# Nanobody replacements against a VRR-NUC domain protein

A leucine on one target helix lies within reach of both CDR1 and CDR3 of the starting nanobody. The target is a VRR-NUC domain-containing protein from a Caulobacteraceae bacterium.

Target sequence: MGRAENIVTRSVEAGLSLVYGQRAVVVRVQAGSFSVGNRFIRGAEAGTADLIGVVDGIPVAIEVKTRTGRQTDTQREWAERWTDAGGLYVLARSATEALEAIAHAADRRRV

Starting nanobody: QVQLVESGGGLVQPGRSLRLSCAASGYDFSLIAMAWYRQAPGKQRELVASITEFGSTKYADSVKGRFTISRDNGKNTVYLQMNSLKPEDTAVYYCNVHFSRYWGQGTQVTVSS

The two are predicted to dock like this:
Amino acid sequence: MGRAENIVTRSVEAGLSLVYGQRAVVVRVQAGSFSVGNRFIRGAEAGTADLIGVVDGIPVAIEVKTRTGRQTDTQREWAERWTDAGGLYVLARSATEALEAIAHAADRRRV
Amino acid sequence: QVQLVESGGGLVQPGRSLRLSCAASGYDFSLIAMAWYRQAPGKQRELVASITEFGSTKYADSVKGRFTISRDNGKNTVYLQMNSLKPEDTAVYYCNVHFSRYWGQGTQVTVSS
């Protein structure tokens, strides 16, 4: 994850904490695999969203992009699986976009 | 503990300008979107302007071209520059951590002859 995407991710995390407090439980996810020295560390499945959790009772996956970043094919396929399972998938370029999407989904689920 | 303190309101004649300030504390201001809302007597509170953590702005149609929201992350302060004020801008103006329950106590703006 690049520097610009890290800033957006931090903003999303801060926004969720301020708006929802304990009603948001979200973890940062590292997809793929890494080498640290001669050690191999396996992360989450390729295409997995950057943040996953529950916000105000809604299963949420948040994929963070800069203004010019694009969803990869593996991310799109993962997003479809998440959505088919009943979760909310958000492609967010700011904390504002993520919070708006979650609030809209919450409104649709009331009634 | 989040605190928002508005200032800069007052009584002015139509066509004049005011600049509102909101000093914020208790959170990482640079990471969080901010908004100005207003509430006129007998009306619902309405969004006036918002500014994202990256400086992107949105405005209500009734204030576009006259009002400018800005932020200074070094001073933890968000501003609302209000030009060409009209009597219908009369309201209490509130600073808000956008999408949250955190509000300032408000500052009165009255535009009257």

Numbering is sequential along each chain and follows no antibody scheme. That leucine, target Leu18, shares a helix with Ser11, Ala14 and Val19. A second target helix presents Thr96, Leu99, Glu100 and Ala103, while Arg67, Arg93 and Ser94 lie in loops. Every structure and effect on binding here comes from computation, not experiment. Replacements are always in the binder, and each trial is compared with the working design, the best so far.

## Trial 1: F54Y

Binder Phe54, in CDR2, rests against target Ile7 and Val8. With F54Y, the binder is predicted to match the working design, which stays unchanged. The tyrosine lies against target Ser94 instead, and binder Glu53 gains a hydrogen bond to target Thr96, apparently an even trade.

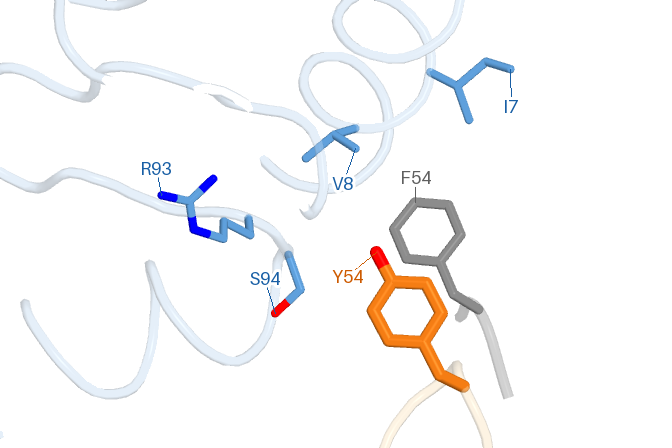
F54Y near target Ile7, Val8, Arg93 and Ser94, with the old side chain gray, the new one orange and target residues blue. Dashes in these pictures mark polar contacts in a single prediction; only those that persist from model to model count as bonds in the text.

## Trial 2: F99Y

Binder Phe99, in CDR3, covers target Thr96, Leu99 and Glu100. The F99Y mutant looks like an improvement in predicted binding and is carried forward. Tyrosine keeps those contacts and adds a hydrogen bond to Glu100, while binder Ala33 gains a backbone hydrogen bond to Thr96. These may outweigh contacts lost at target Ser11 and Ala14.

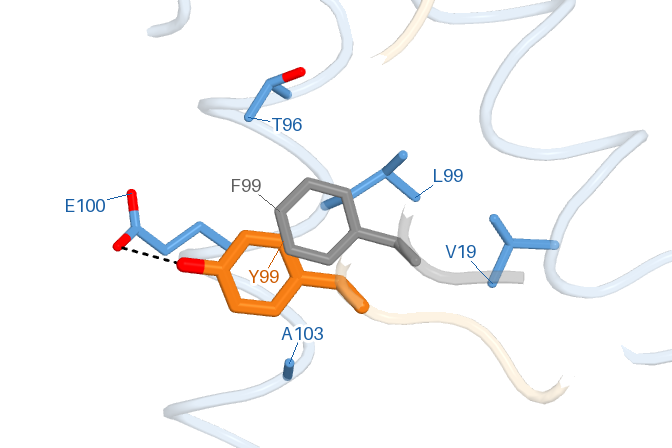
F99Y beside target Thr96, Leu99, Glu100 and Ala103.

## Trial 3: S100H

Binder Ser100, in CDR3, touches target Val19. If S100H is introduced, binding is expected to weaken sharply, so serine stays. The variant has no reliable modelled placement. Perhaps a bulky ring cannot fit where the small serine does.

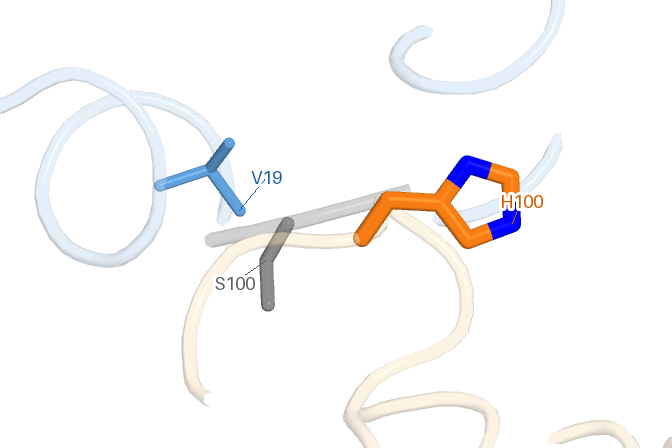
S100H laid onto the earlier pose, beside target Val19.

## Trial 4: H98P

Binder His98, in CDR3, has no consistent target contact. The binder carrying H98P outperforms the working design in predicted binding and replaces it. Proline only grazes target Leu99, but CDR1 regains its contacts with target Ser11 and Ala14 while losing those with Thr96. Since proline restricts the backbone, the benefit may come from loop shape.

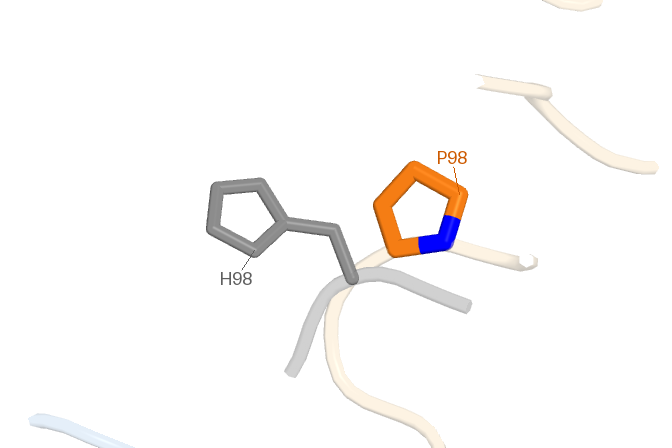
H98P, with no target residue close enough to be drawn.

## Trial 5: L31I/I32F/Y99F/Y102F

In CDR1, Leu31 meets target Ser11 and Ala14, and Ile32 meets Ala14 and Leu18. In CDR3, Tyr99 hydrogen-bonds to target Glu100, and Tyr102 leans on Leu18. The combination looks like a gain in predicted binding, and all four replacements are kept.

Binder Phe32 spans target Gly15, Leu18 and Leu99, Phe102 also reaches Val19, and Ala33 recovers its bond to Thr96. Ile31 and Phe99 lose their predecessors' hydrogen bonds. Broader nonpolar burial plausibly compensates, though no single replacement can be credited.

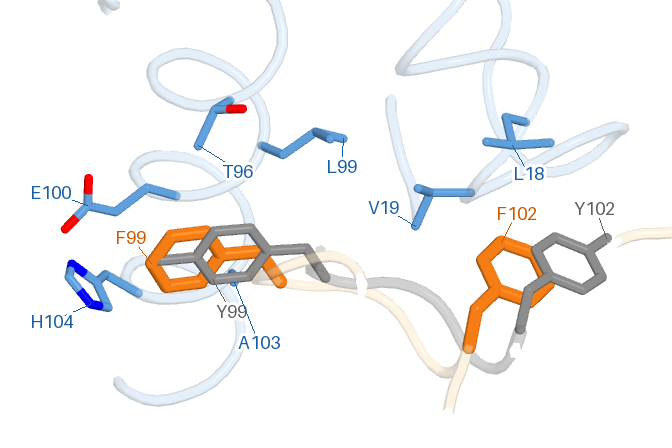
Y99F and Y102F among target Leu18, Val19, Thr96, Leu99 and Glu100.

## Trial 6: I31L/K58N/P98E/F102Y

Binder Ile31 touches target Ser11, and Phe102 covers Leu18 and Val19. Binder Lys58 and Pro98 have no regular partners. With these replacements, predicted binding falls steeply, and the set is dropped.

Tyr102 hydrogen-bonds to the target Leu18 backbone but leaves Val19, Leu31 makes only faint contact, and binder Phe99 loses target Ala103. Asn58 and Glu98 engage nothing consistently. Looser packing and the loss of proline's restraint may both contribute.

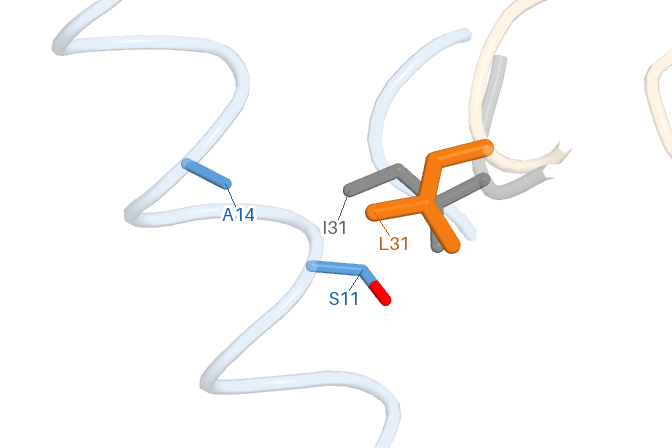
I31L beside target Ser11 and Ala14.

## Trial 7: T52G/E53S/F54G/F99Y

In CDR2, Thr52 has no steady partner, Glu53 hydrogen-bonds to target Ser94, and Phe54 rests against that serine. Binder Phe99 covers the second helix. This variant is predicted to bind about as well as the working design and is not adopted.

The trimmed CDR2 retains only a light touch on Ser94, while Tyr99 restores the bond to target Glu100. Either these effects offset each other or both are small.

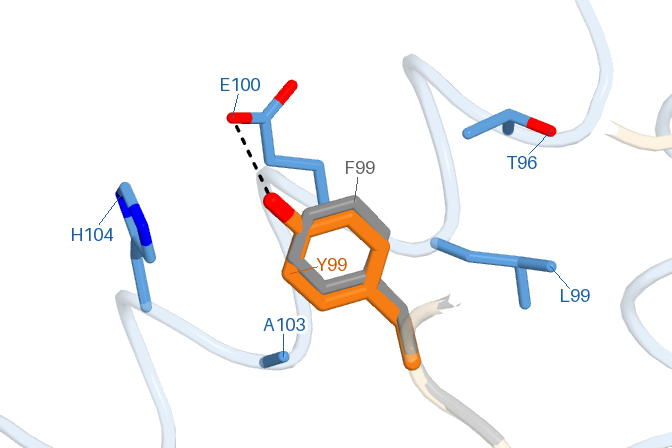
F99Y against target Thr96, Leu99, Glu100, Ala103 and His104.

## Trial 8: F32L/F54Y

Binder Phe32 bridges target Gly15, Leu18 and Leu99, and binder Phe54 adjoins target Ser94. The double mutant looks like a step forward in predicted binding and becomes the working design.

Leu32 only brushes the two helices. Tyr54 adds contact with target Arg67 and a hydrogen bond to the Arg93 backbone, and binder Glu53 bonds to the Thr96 backbone. F54Y alone was neutral earlier, so any benefit from it probably depends on its surroundings, perhaps including the smaller residue at 32.

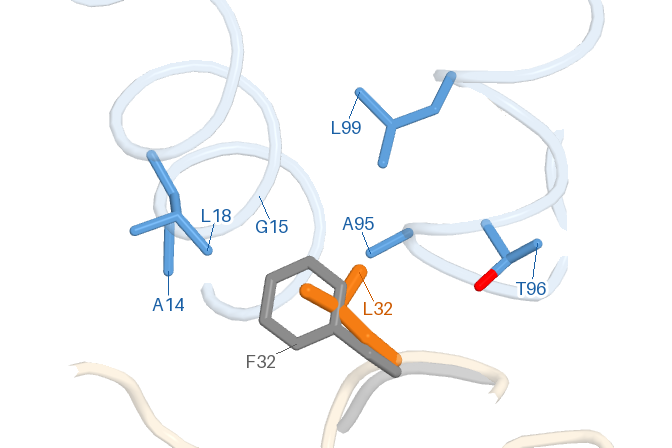
F32L among target Gly15, Leu18, Ala95, Thr96 and Leu99.

## Trial 9: G26F

Binder Gly26, in CDR1, just grazes target Leu18. If G26F is introduced, binding is expected to weaken, so glycine stays. The new ring settles on Leu18, but binder Tyr27 loses its place there and Tyr54 slips from target Arg67 and Ser94. The added bulk seems to displace existing contacts.

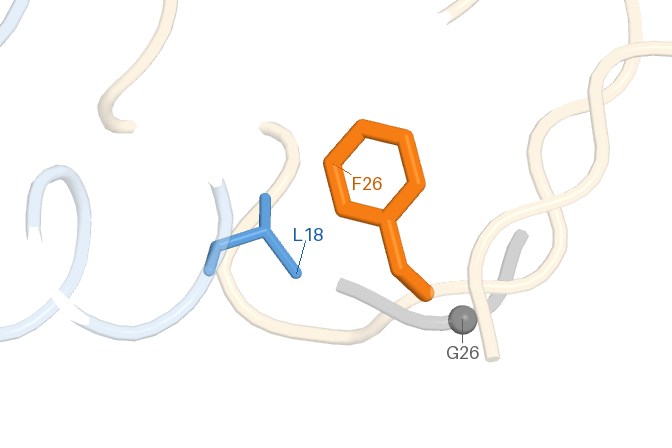
G26F beside target Leu18.

## Trial 10: L32S/F99H/S100L/F102K

Binder Leu32 sits lightly between the helices, Phe99 covers the second, Ser100 touches target Val19, and Phe102 covers Leu18 and Val19. This variant falls far behind in predicted binding and is discarded. No dependable pose emerges. Polar or charged groups probably suit this largely nonpolar surface poorly, and position 100 may again be crowded.

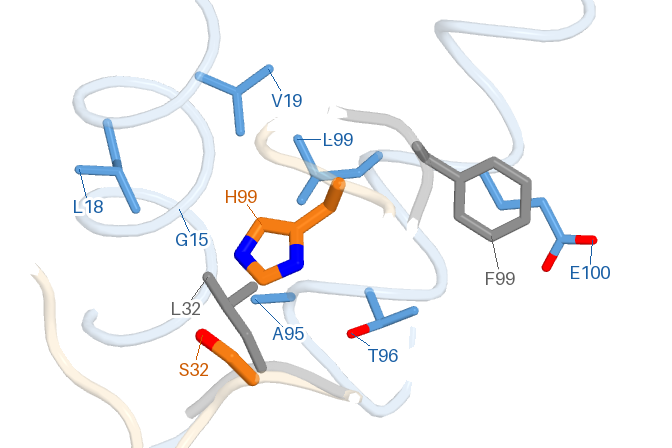
F99H and L32S laid onto the earlier pose, near target Leu18, Val19, Thr96 and Leu99.

## Trial 11: G26D/Y27N/Y54I/F99I

Binder Gly26 and Tyr27 border target Leu18, Tyr54 engages the target loops, and Phe99 lies across the second helix. The mutant looks like a large step backward in predicted binding and is not kept. Its placement is too uncertain to assign contacts, but removing aromatic rings from all three CDRs plausibly costs too much buried surface.

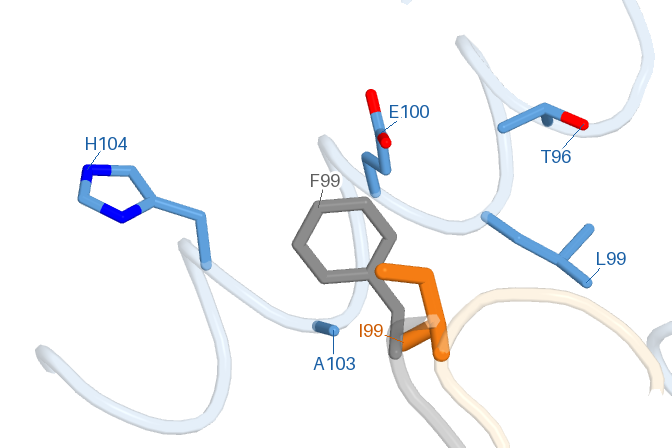
F99I with target Thr96, Leu99, Glu100, Ala103 and His104.

## Trial 12: I31V/L32A/Y54L/F99N

Binder Ile31 contacts target Ser11 and Ala14, Leu32 brushes both helices, Tyr54 reaches Arg67, Arg93 and Ser94, and Phe99 stretches from Thr96 to Ala103. With these smaller side chains, binding is expected to be much weaker, and the working design stands.

Val31 preserves its contacts, but Leu54 keeps only target Ser94, Ala32 skims Leu18, and Asn99 scarcely reaches Val19 and Ala103. Binder Ala33 also loses target Thr96. Uncovering the second helix is a likely contributor.

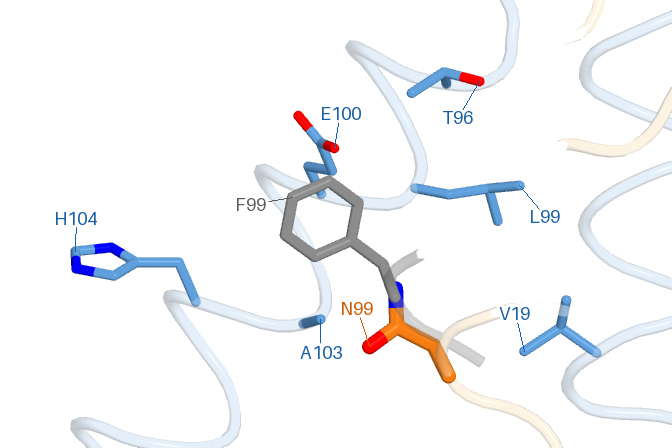
F99N near target Val19, Thr96, Leu99, Glu100 and Ala103.

## Trial 13: Y27L/L32D/F99S/F102S

Binder Tyr27, Leu32 and Phe102 surround target Leu18, while Phe99 covers target Leu99 and its neighbors. This binder is predicted to underperform badly and is set aside. It cannot be placed reliably. Serines offer little nonpolar surface, and an aspartate between the helices would probably be costly to bury.

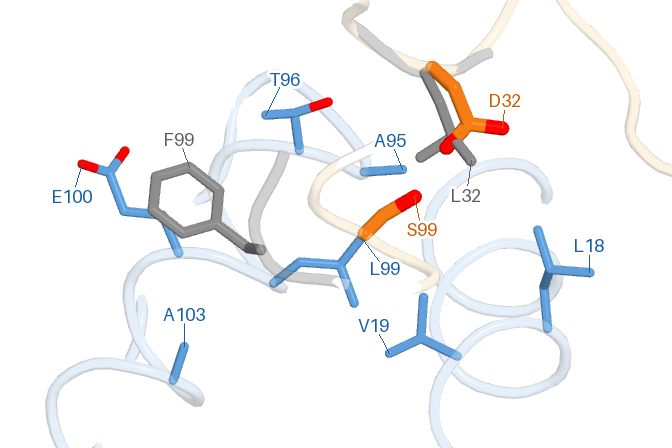
F99S and L32D laid onto the earlier pose, near target Leu18, Thr96, Leu99 and Glu100.

## Trial 14: L32I/F102L

Binder Leu32 lightly touches both helices, and Phe102 spans target Leu18 and Val19. The pair looks like a major setback in predicted binding and is dropped.

Ile32 and Leu102 each contact only Leu18. Binder Tyr27 gains target Ala14 and binder Phe29 gains Leu18, while Tyr54 loses Arg67. Both replacements remain hydrophobic, so shape and reach seem to matter, though the contacts do not fully explain so large a drop.

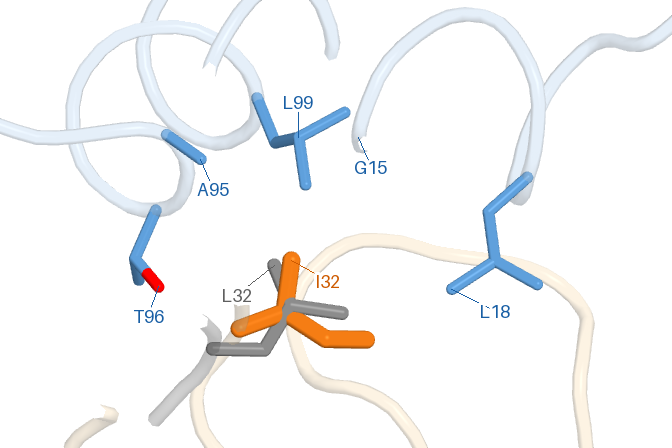
L32I among target Gly15, Leu18, Ala95, Thr96 and Leu99.

## Trial 15: I31N/L32F

Binder Ile31 lies against target Ser11 and Ala14, with Leu32 loosely between the helices. If both are replaced, predicted binding weakens, so neither change is kept.

Asn31 loses Ala14. Phe32 meets target Gly15, Leu18 and Leu99 more firmly, but binder Phe102 loses Val19. The polar amide, the larger ring or both could be responsible.

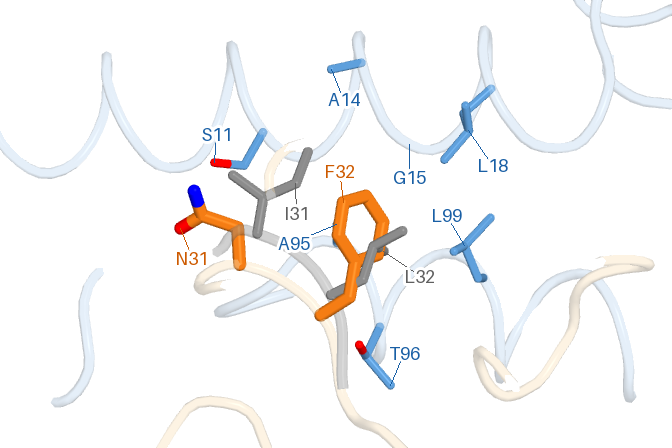
L32F and I31N near target Ser11, Ala14, Gly15, Leu18 and Leu99.

## Trial 16: I31L/L32F/Y54D/F99Y

Binder Ile31 touches target Ser11 and Ala14, Leu32 grazes both helices, Tyr54 engages the loops, and Phe99 covers the second helix. This variant trails the working design in predicted binding and is not adopted.

Asp54 forms a salt bridge with target Arg67, Tyr99 bonds to Glu100, and Phe32 contacts both helices. However, Leu31 loses Ala14, binder Glu53 loses its Ser94 bond, and Phe102 again leaves Val19. The new polar pairs apparently cannot repay these losses.

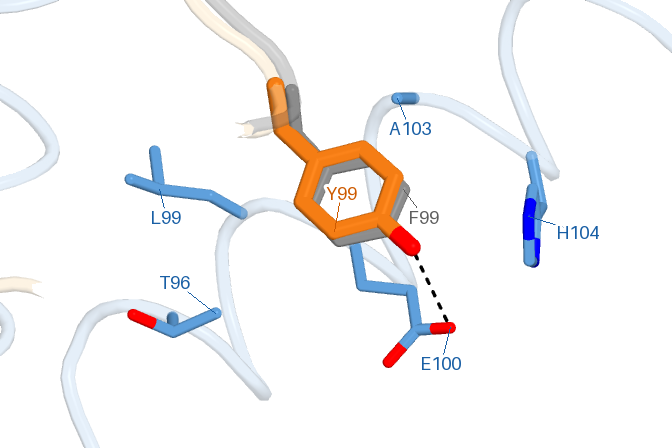
F99Y beside target Thr96, Leu99, Glu100 and Ala103.

## What this target wants from a binder

The best design is the one from trial 8, carrying L31I/I32L/F54Y/H98P/Y102F. It is predicted to bind far better than the start, with a confidently modelled interface.

Final sequence: QVQLVESGGGLVQPGRSLRLSCAASGYDFSILAMAWYRQAPGKQRELVASITEYGSTKYADSVKGRFTISRDNGKNTVYLQMNSLKPEDTAVYYCNVPFSRFWGQGTQVTVSS

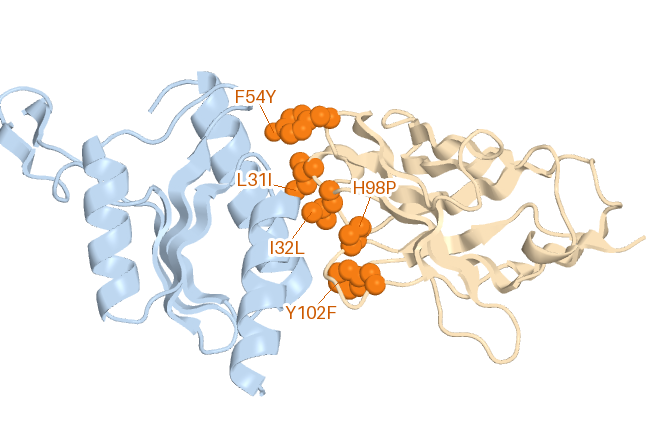
The final complex, with the target pale blue, the binder pale orange and side chains differing from the start as orange spheres.

The predictions favor nonpolar coverage of both target helices. Binder Val2, Tyr27 and Phe102 gather around target Leu18, with Phe102 and the small Ser100 also touching Val19. Binder position 99 favors an aromatic ring across target Thr96, Leu99, Glu100 and Ala103; phenylalanine and tyrosine both serve, and proline is favored just before it. Binder Ile31 against target Ser11 and Ala14, and leucine at 32, are supported only in combination with other changes.

Polar contacts sit toward the target loops: binder Ala33 and Glu53 bond to Thr96, Glu53 also to Ser94, and Tyr54 to the Arg93 backbone. CDR2 seems the more tolerant region.

The predictions disfavor bulk at binder positions 26 and 100, and combinations that put small or polar residues at 32, 99 or 102. An added hydrogen bond or salt bridge is no assurance of better predicted binding when existing packing is lost.